Substitutions in a minibinder for a Spo0A C-terminal domain protein

The target is a sporulation initiation factor Spo0A C-terminal domain-containing protein from Lachnospiraceae, possibly a single domain of it: MVSNDIHAMLYSVGVSQCYRGYDYFITAISMIMEDSRKLHNIQREVYRPIAEQNNTSVQNVEKDIRTIRNVIMRNGGADMLEEMTGCRFRHENMPYPKEIIEIFAKYCKRIAEKP

The starting design is an 83-residue minibinder: SEEEDEEIDPKMDPATKKEIKAFFRKQLEPAMKRKGLSEAEKKRVLKALDRPARTMRLYKRYRFREGLSSEEAWEAIAEALAQ

Structure prediction before any mutation:
């Protein structure tokens, strides 16, 4: 389960339930939190199960998650990602959708493990 | 401004807005209690949630530019919205 902190962070950079990719992204984060080895083949291990659950294609899931990445980066997400990772992302090194999923999953695990 | 976000539909559908408002209220109620806000102040905070974009901007500023914790950010938002 992703924390309330994640929903607040996403809302703050303009990502909400109006995007089809919102639930896909939350589900993807949860899947990687449970088993980070799924990053090895994100299309088969993450996007395909999501696509099957939602009666859509892997390509549509990937496209919708890419839209989530784009919204994050356009709405000041560089500050958020820097706070989460210590690294500044710019237009010439924009994170791939897979990388954003990984960043959020690692963040969620970190805050869940802190006493 | 709030209505001019390029990737967000500026006419956010009512169901989504209602969900975000309810979520923000759940975050703010404990913060308002911890800060000891008056009933008049609490009413102002909750009314501000009719336009959640300001809460979104404050959260982004407090968490990601000022480095506040989640708890600290909601307290600061409550105080800012109460004015």
């Amino acid at each position: 389960m992703v924390s309330n902190d994640i929903h607040a962070m996403l809302y703050s950079v303009g990502v909400s339930q109006c995007y089809r990719g919102y639930d896909y992204f939350i589900t993807a984060i949860s899947m990687i939190m449970e088993d980070s080895r799924k990053l090895h083949n994100i299309q088969r291990e993450v996007y395909r199960p999501i696509a099957e659950q939602n009666n859509t294609s892997v390509q549509n899931v990937e496209k919708d998650i890419r839209t989530i990445r784009n919204v994050i980066m356009r709405n000041g997400g560089a500050d958020m990602l820097e706070e989460m990772t210590g690294c500044r992302f710019r237009h010439e090194n924009m994170p791939y959708p897979k990388e954003i999923i990984e960043i959020f999953a690692k963040y969620c695990k970190r805050i869940a493990e802190k006493p | 401004s709030e209505e001019e976000d390029e990737e967000i539909d500026p006419k956010m559908d009512p169901a989504t807005k209602k969900e975000i408002k309810a979520f923000f209220r759940k975050q703010l109620e404990p913060a308002m209690k911890r800060k000891g806000l008056s009933e008049a102040e609490k009413k102002r905070v909750l009314k501000a949630l009719d336009r959640p974009a300001r809460t979104m901007r404050l959260y982004k500023r407090y968490r990601f530019r000022e480095g506040l914790s989640s708890e600290e950010a909601w307290e600061a938002i409550a105080e800012a919205l109460a004015q």

The site on the target is mostly helical. It includes a stretch from Asp5 to Val13, the side chains of Met80, Glu83, Met84 and Tyr107, and loops around Ser16 and Asn75. The binder faces it mainly with helices 1 and 3. Nothing here is measured; all structures and outcomes are computed. Each mutant is made from the best design so far and compared with it.

Does the binder bind the target better with F24M and F64L?

Prediction: No, worse. In helix 1, binder Phe24 rests against target Tyr11, which methionine only grazes. In helix 3, binder Leu64 keeps the phenylalanine's contacts with target Met9, Met80 and Glu83, and trades Asp79 for Met84 and Tyr107 as the binder shifts. Lost aromatic packing may be the cost, though neither substitution is tested alone. The starting design stays.

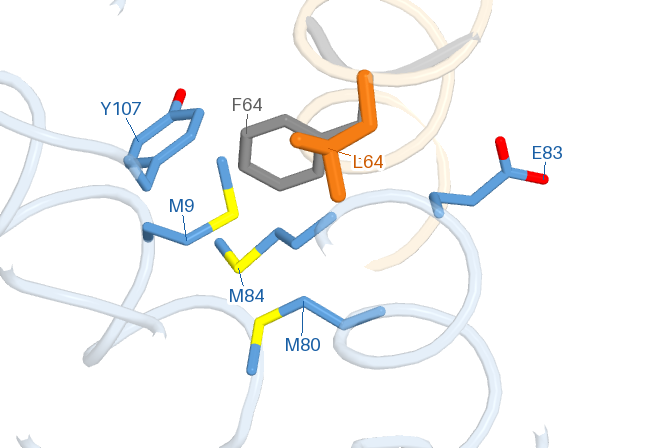
F64L among target Met9, Met80 and Tyr107, with the old binder laid onto the new pose, the old side chain gray, the new one orange and target residues blue. Here and below, any dashes link polar atoms that lie close in one sampled model; only those that persist from model to model count as bonds in the text.

Claim: the T16V, K60R mutant and the best design so far bind about equally. True or false?

Prediction: False; the mutant binds better. In helix 1, binder Thr16 only brushes a target loop, whereas Val16 packs against target Cys18 and Tyr19. In helix 3, binder Lys60 hydrogen-bonds to the backbone of target Asn75; Arg60 bonds to the backbones of both Ser12 and Asn75 and lies against Gly76 and Met80. Its branched guanidinium group seems well suited to bridging two target segments. The binder also shifts, and its Glu19 gains bonds to target Ser16 and Gln17. The credit cannot be divided, and both substitutions carry forward.

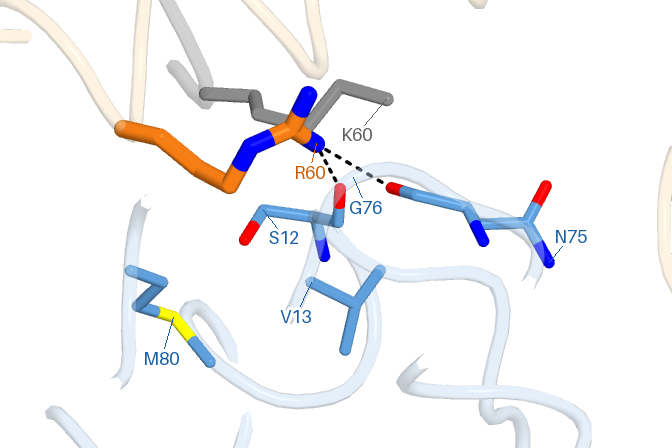
K60R with target Ser12, Asn75, Gly76 and Met80.

What is the effect of R60Y on affinity for the target?

Prediction: Affinity decreases greatly. With tyrosine replacing binder Arg60, the complex cannot be modelled reliably, so its contacts are unknown. A rigid ring with one hydroxyl probably cannot reproduce the bridge between target Ser12 and Asn75. Arginine stays.

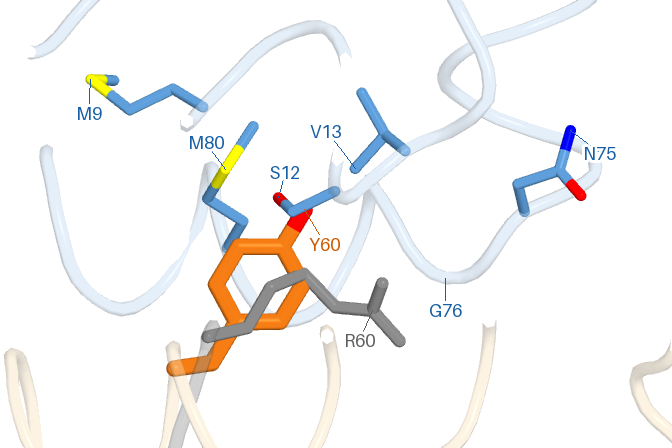
R60Y laid onto the earlier design's pose, near target Ser12, Asn75 and Met80.

Does the binder bind better with R60K and F64Y?

Prediction: No, far worse. Binder Lys60 keeps the bond to target Asn75 but loses the Ser12 bond and the packing against Gly76 and Met80. Binder Tyr64 still meets target Met9, Met80 and Glu83, but lacks phenylalanine's contacts with Met84 and Tyr107. The broken bridge and a hydroxyl in a largely nonpolar patch could both contribute. Neither substitution is kept.

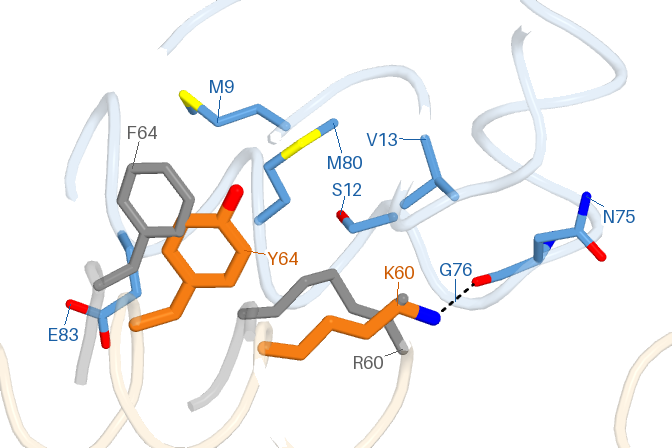
R60K and F64Y with target Met9, Ser12, Asn75, Met80 and Glu83.

Claim: the F23N, Y59M mutant binds about as well as the best design so far. True or false?

Prediction: False; it binds far worse. Binder Phe23, in helix 1, covers target His7, Ala8 and Tyr11, while asparagine reaches only Tyr11. Binder Tyr59, in helix 3, covers target Ala8, Met9 and Ser12, while methionine misses Met9. Removing both rings probably leaves this target helix poorly covered, and the pair is dropped.

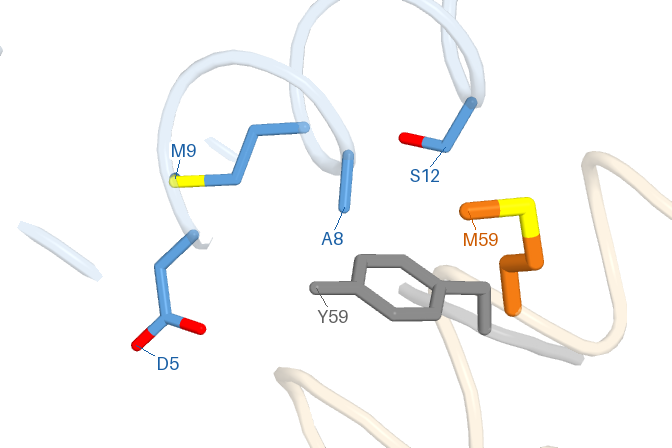
Y59M with target Asp5, Ala8, Met9 and Ser12.

How does R60H affect affinity?

Prediction: Affinity falls sharply. Binder His60 hydrogen-bonds to target Ser12 but lacks arginine's contacts with Asn75, Gly76 and Met80. Histidine appears too short to span both segments. A new bond from binder Tyr59 to target Asp5 does not compensate, and arginine remains.

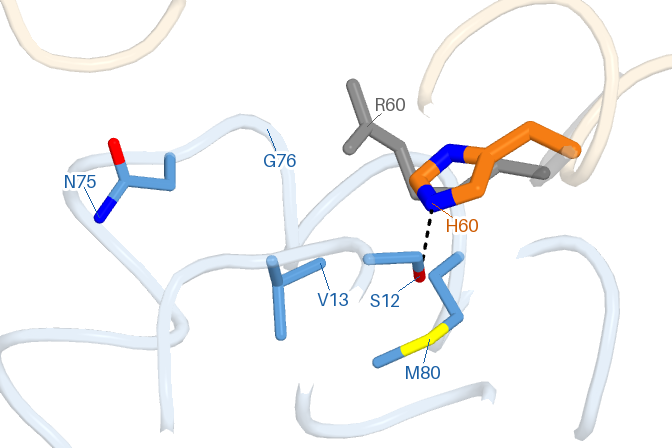
R60H with target Ser12, Asn75, Gly76 and Met80.

Is binding better with Y59R and R60E?

Prediction: No, far worse. No dependable placement emerges for this mutant, so there are no new contacts to read. The binder gives up the ring over target Ala8, Met9 and Ser12, and its Glu60 side chain cannot donate hydrogen bonds to backbone carbonyls as arginine can. Either loss might be responsible, and both substitutions are discarded.

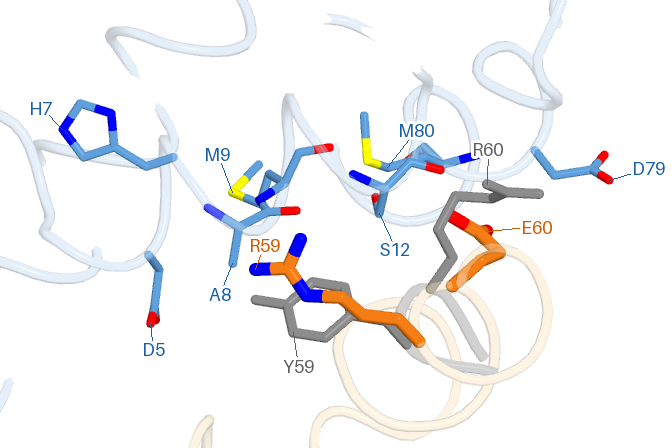
Y59R and R60E laid onto the earlier design's pose, near target Asp5, Met9, Ser12 and Asp79.

Claim: R60S leaves binding about equal to that of the best design so far. True or false?

Prediction: False; binding is far worse. Binder Ser60 makes neither of arginine's backbone bonds and only skims target Asp79, while binder Phe64 loses touch with target Tyr107. Serine can donate a hydrogen bond but presumably lacks the reach. It is not kept.

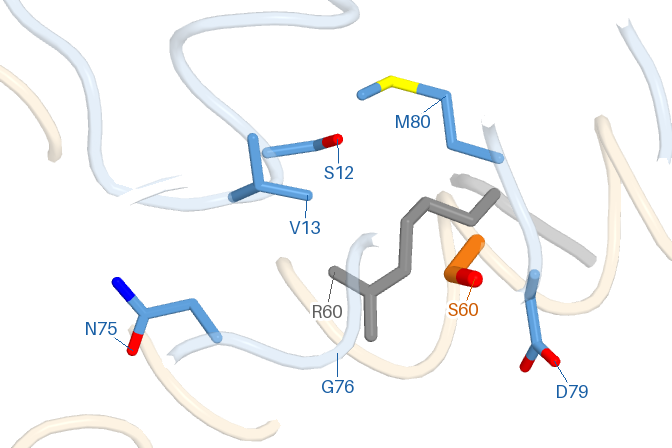
R60S with target Ser12, Asn75, Asp79 and Met80.

What do I20V and Y59W do to affinity?

Prediction: Affinity decreases. In helix 1, binder Ile20 touches target Tyr11 and Gly14, and the shorter valine keeps only Tyr11. Binder Trp59 retains tyrosine's packing partners and adds target Asp5, but neighbouring binder Arg60 loses its bond to target Asn75. Thinner packing or a disturbed bridge may explain the decline. Neither change carries forward.

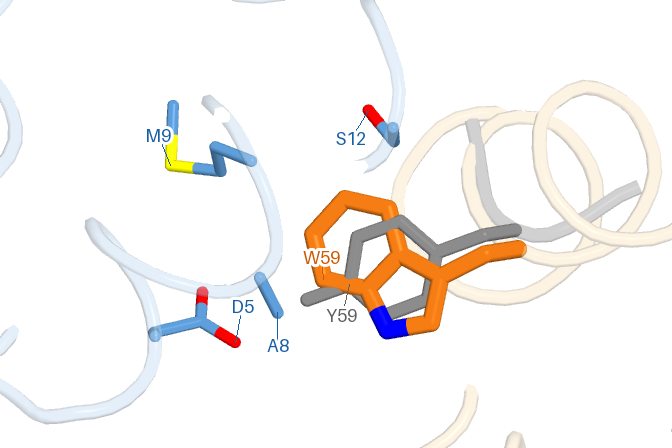
Y59W with target Asp5, Ala8, Met9 and Ser12.

Does the binder bind better with R65Y?

Prediction: No, worse. Binder Arg65, in helix 3, lies against target Glu83, which tyrosine hardly reaches. A flexible, positive side chain probably suits this acidic neighbour better than a neutral ring does, and arginine stays.

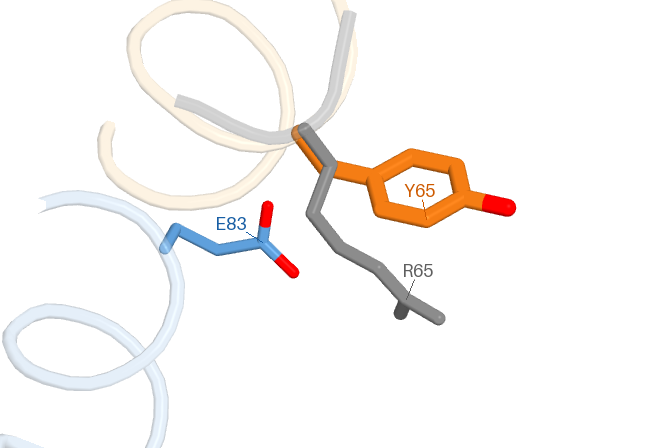
R65Y beside target Glu83.

Claim: the E19D mutant and the best design so far bind about equally. True or false?

Prediction: False; the mutant binds better. In helix 1, binder Glu19 hydrogen-bonds to target Ser16 and the backbones of Gln17 and Cys18. Aspartate gives up the Cys18 bond, keeps the other two, and adds both a hydrogen bond and packing with target Tyr11. The same charge on a shorter, less flexible arm seems to fit better between the target's helix and loop. E19D carries forward.

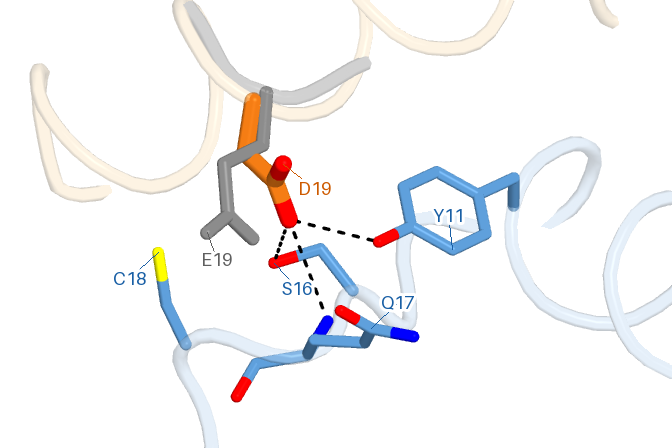
E19D with target Tyr11, Ser16, Gln17 and Cys18.

What is the effect of I20F and F23W on affinity?

Prediction: Affinity decreases. Binder Phe20 adds target Val15 and Ser16 to isoleucine's contacts, and binder Trp23 covers the same residues as phenylalanine. However, binder Val16 loses its packing with target Tyr19, as does binder Asp19 with target Ser16. The added bulk may crowd these neighbours away from the loop. The pair is set aside.

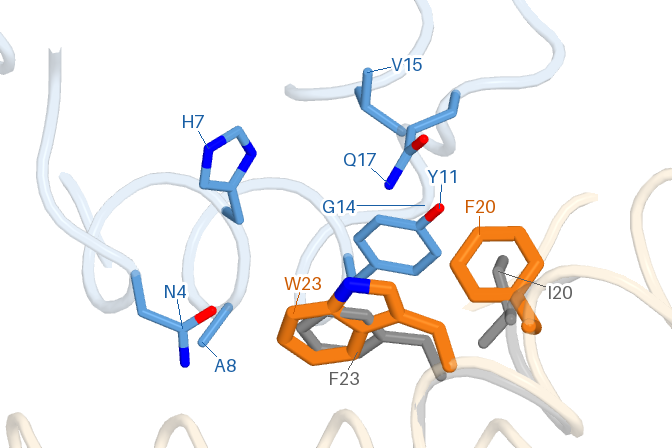
I20F and F23W with target His7, Ala8, Tyr11, Gly14 and Val15.

Does R60M make the binder bind better?

Prediction: No, far worse. Binder Met60 forms neither of arginine's backbone bonds and settles among target Met9, Met80, Glu83 and Met84. The binder moves, and its Asp19 loses the bond to target Tyr11. Length and nonpolar packing apparently cannot replace arginine's hydrogen bonds, so methionine is dropped.

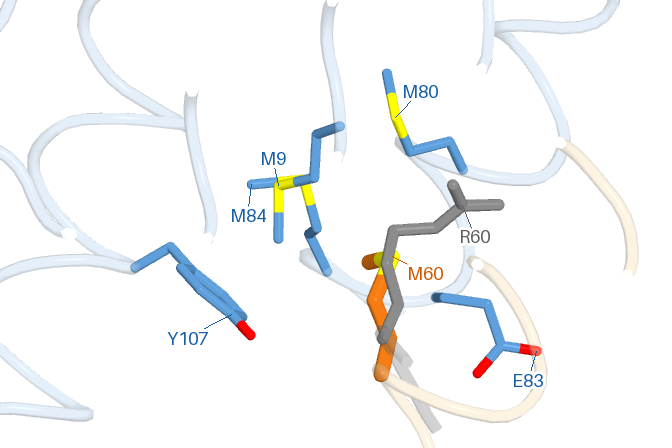
R60M among target Met9, Met80, Glu83 and Met84, with the old binder laid onto the new pose.

Claim: the F64N mutant binds about as well as the best design so far. True or false?

Prediction: True, about equally. Binder Phe64 touches target Met9, Met80, Glu83, Met84 and Tyr107. Asparagine meets only Glu83, but hydrogen-bonds to it. Binder Arg60 and Arg63 each lose a hydrogen bond and gain packing. These exchanges may cancel, though the contacts do not clearly explain why losing the ring costs so little. Phenylalanine stays.

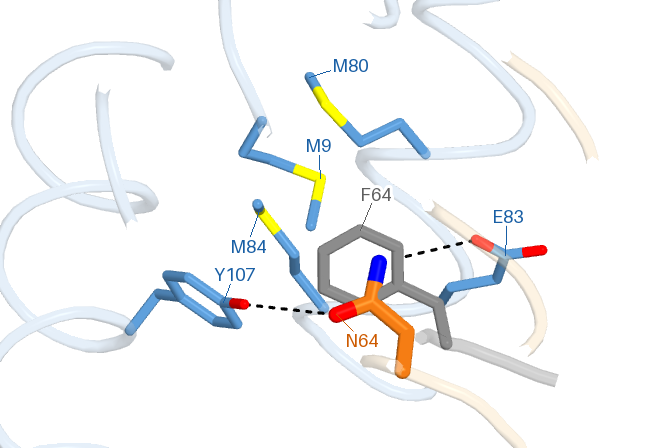
F64N with target Met9, Met80, Glu83, Met84 and Tyr107.

How does I8N affect affinity?

Prediction: There is no discernible effect. Binder Ile8, in a loop, only grazes target Asn75, and asparagine makes no lasting contact. The position seems peripheral, even though binder Asp9 loses a backbone bond to target Asn75 and binder Phe64 parts from target Tyr107. Isoleucine is retained.

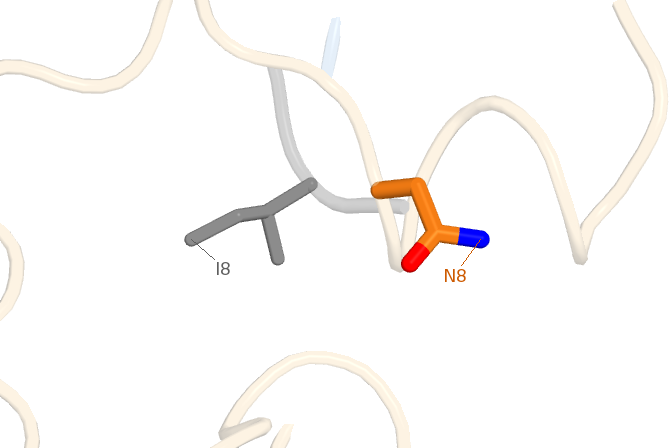
I8N with the old binder laid onto the new pose and no target residue near enough to draw.

Does the binder bind better with D9W and D19L?

Prediction: No, far worse. Binder Asp9, in a loop, forms a salt bridge with target Arg74 and a backbone bond to Asn75, whereas tryptophan finds no steady partner. Binder Leu19 touches target Gln17 but cannot make aspartate's bonds to Tyr11, Ser16 and Gln17. Two polar anchors vanish together, so their shares of the loss are unknown. Both aspartates stay.

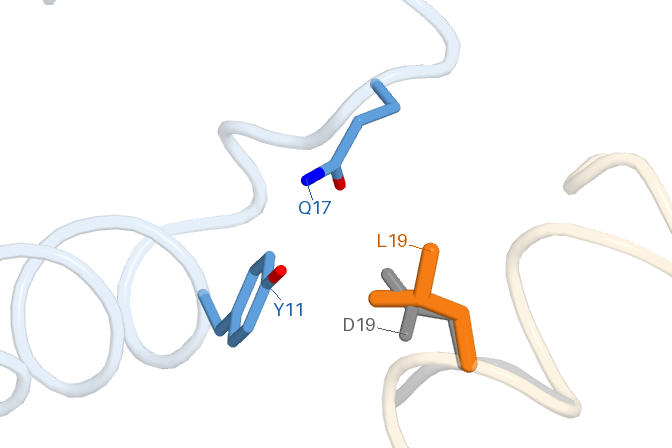
D19L near target Tyr11 and Gln17, with the old binder laid onto the new pose.

What do R60M and R63V together do to affinity?

Prediction: Affinity drops greatly. Binder Met60 rests against target Ser12, Val13 and Met80 without arginine's backbone bonds. In helix 3, binder Arg63 has a salt bridge to target Asp5 and a hydrogen bond to Tyr107, both lost with valine. R60M alone already brings a large predicted loss, so the cost of R63V is uncertain. Neither is kept.

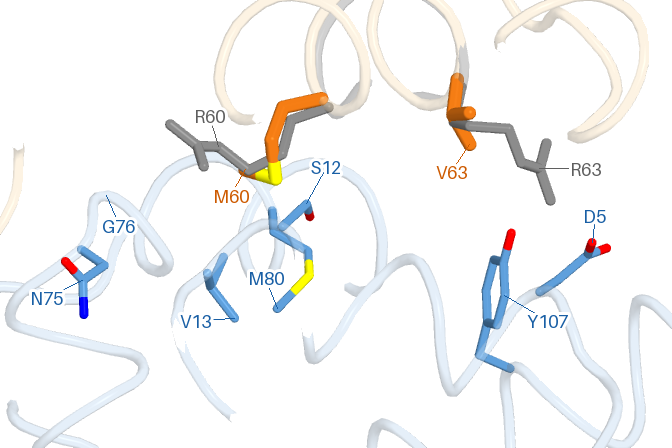
R60M and R63V with target Asp5, Ser12, Asn75, Met80 and Tyr107.

The best design overall carries T16V, E19D and K60R. Its interface is modelled with confidence, and it is predicted to bind far better than the start. Its sequence is: SEEEDEEIDPKMDPAVKKDIKAFFRKQLEPAMKRKGLSEAEKKRVLKALDRPARTMRLYRRYRFREGLSSEEAWEAIAEALAQ

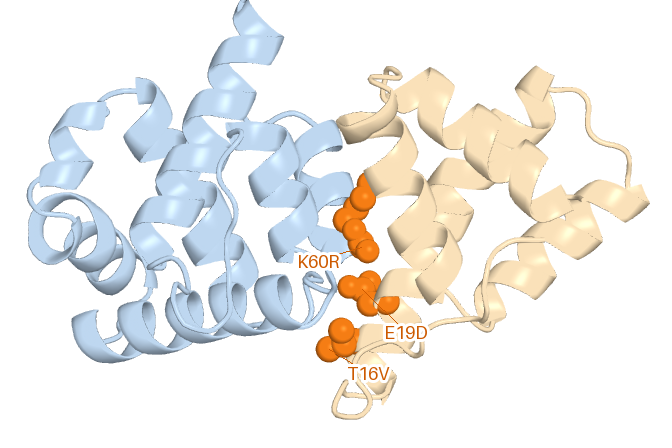
The whole final complex, with the target pale blue, the binder pale orange and side chains that differ from the start as orange spheres.

What does this target want from a binder? Most clearly, the predictions favor arginine at binder position 60, with the reach and donors to link the backbones of target Ser12 and Asn75. They also favor aspartate over glutamate at binder position 19, facing target Tyr11 and Ser16, and arginine over tyrosine at 65, beside target Glu83.

On evidence from paired substitutions only, they favor a binder with Asp9 and Arg63 for salt bridges, Val16 against the target loop, and Ile20, Phe23, Phe24 and Tyr59 covering the target helix around Ala8 and Tyr11. Binder positions 8 and 64 tolerate asparagine without gain. The predictions argue against replacing binder Arg60, exchanging both aspartate anchors for nonpolar residues, stripping the rings from 23 and 59 together, or enlarging 20 and 23 together.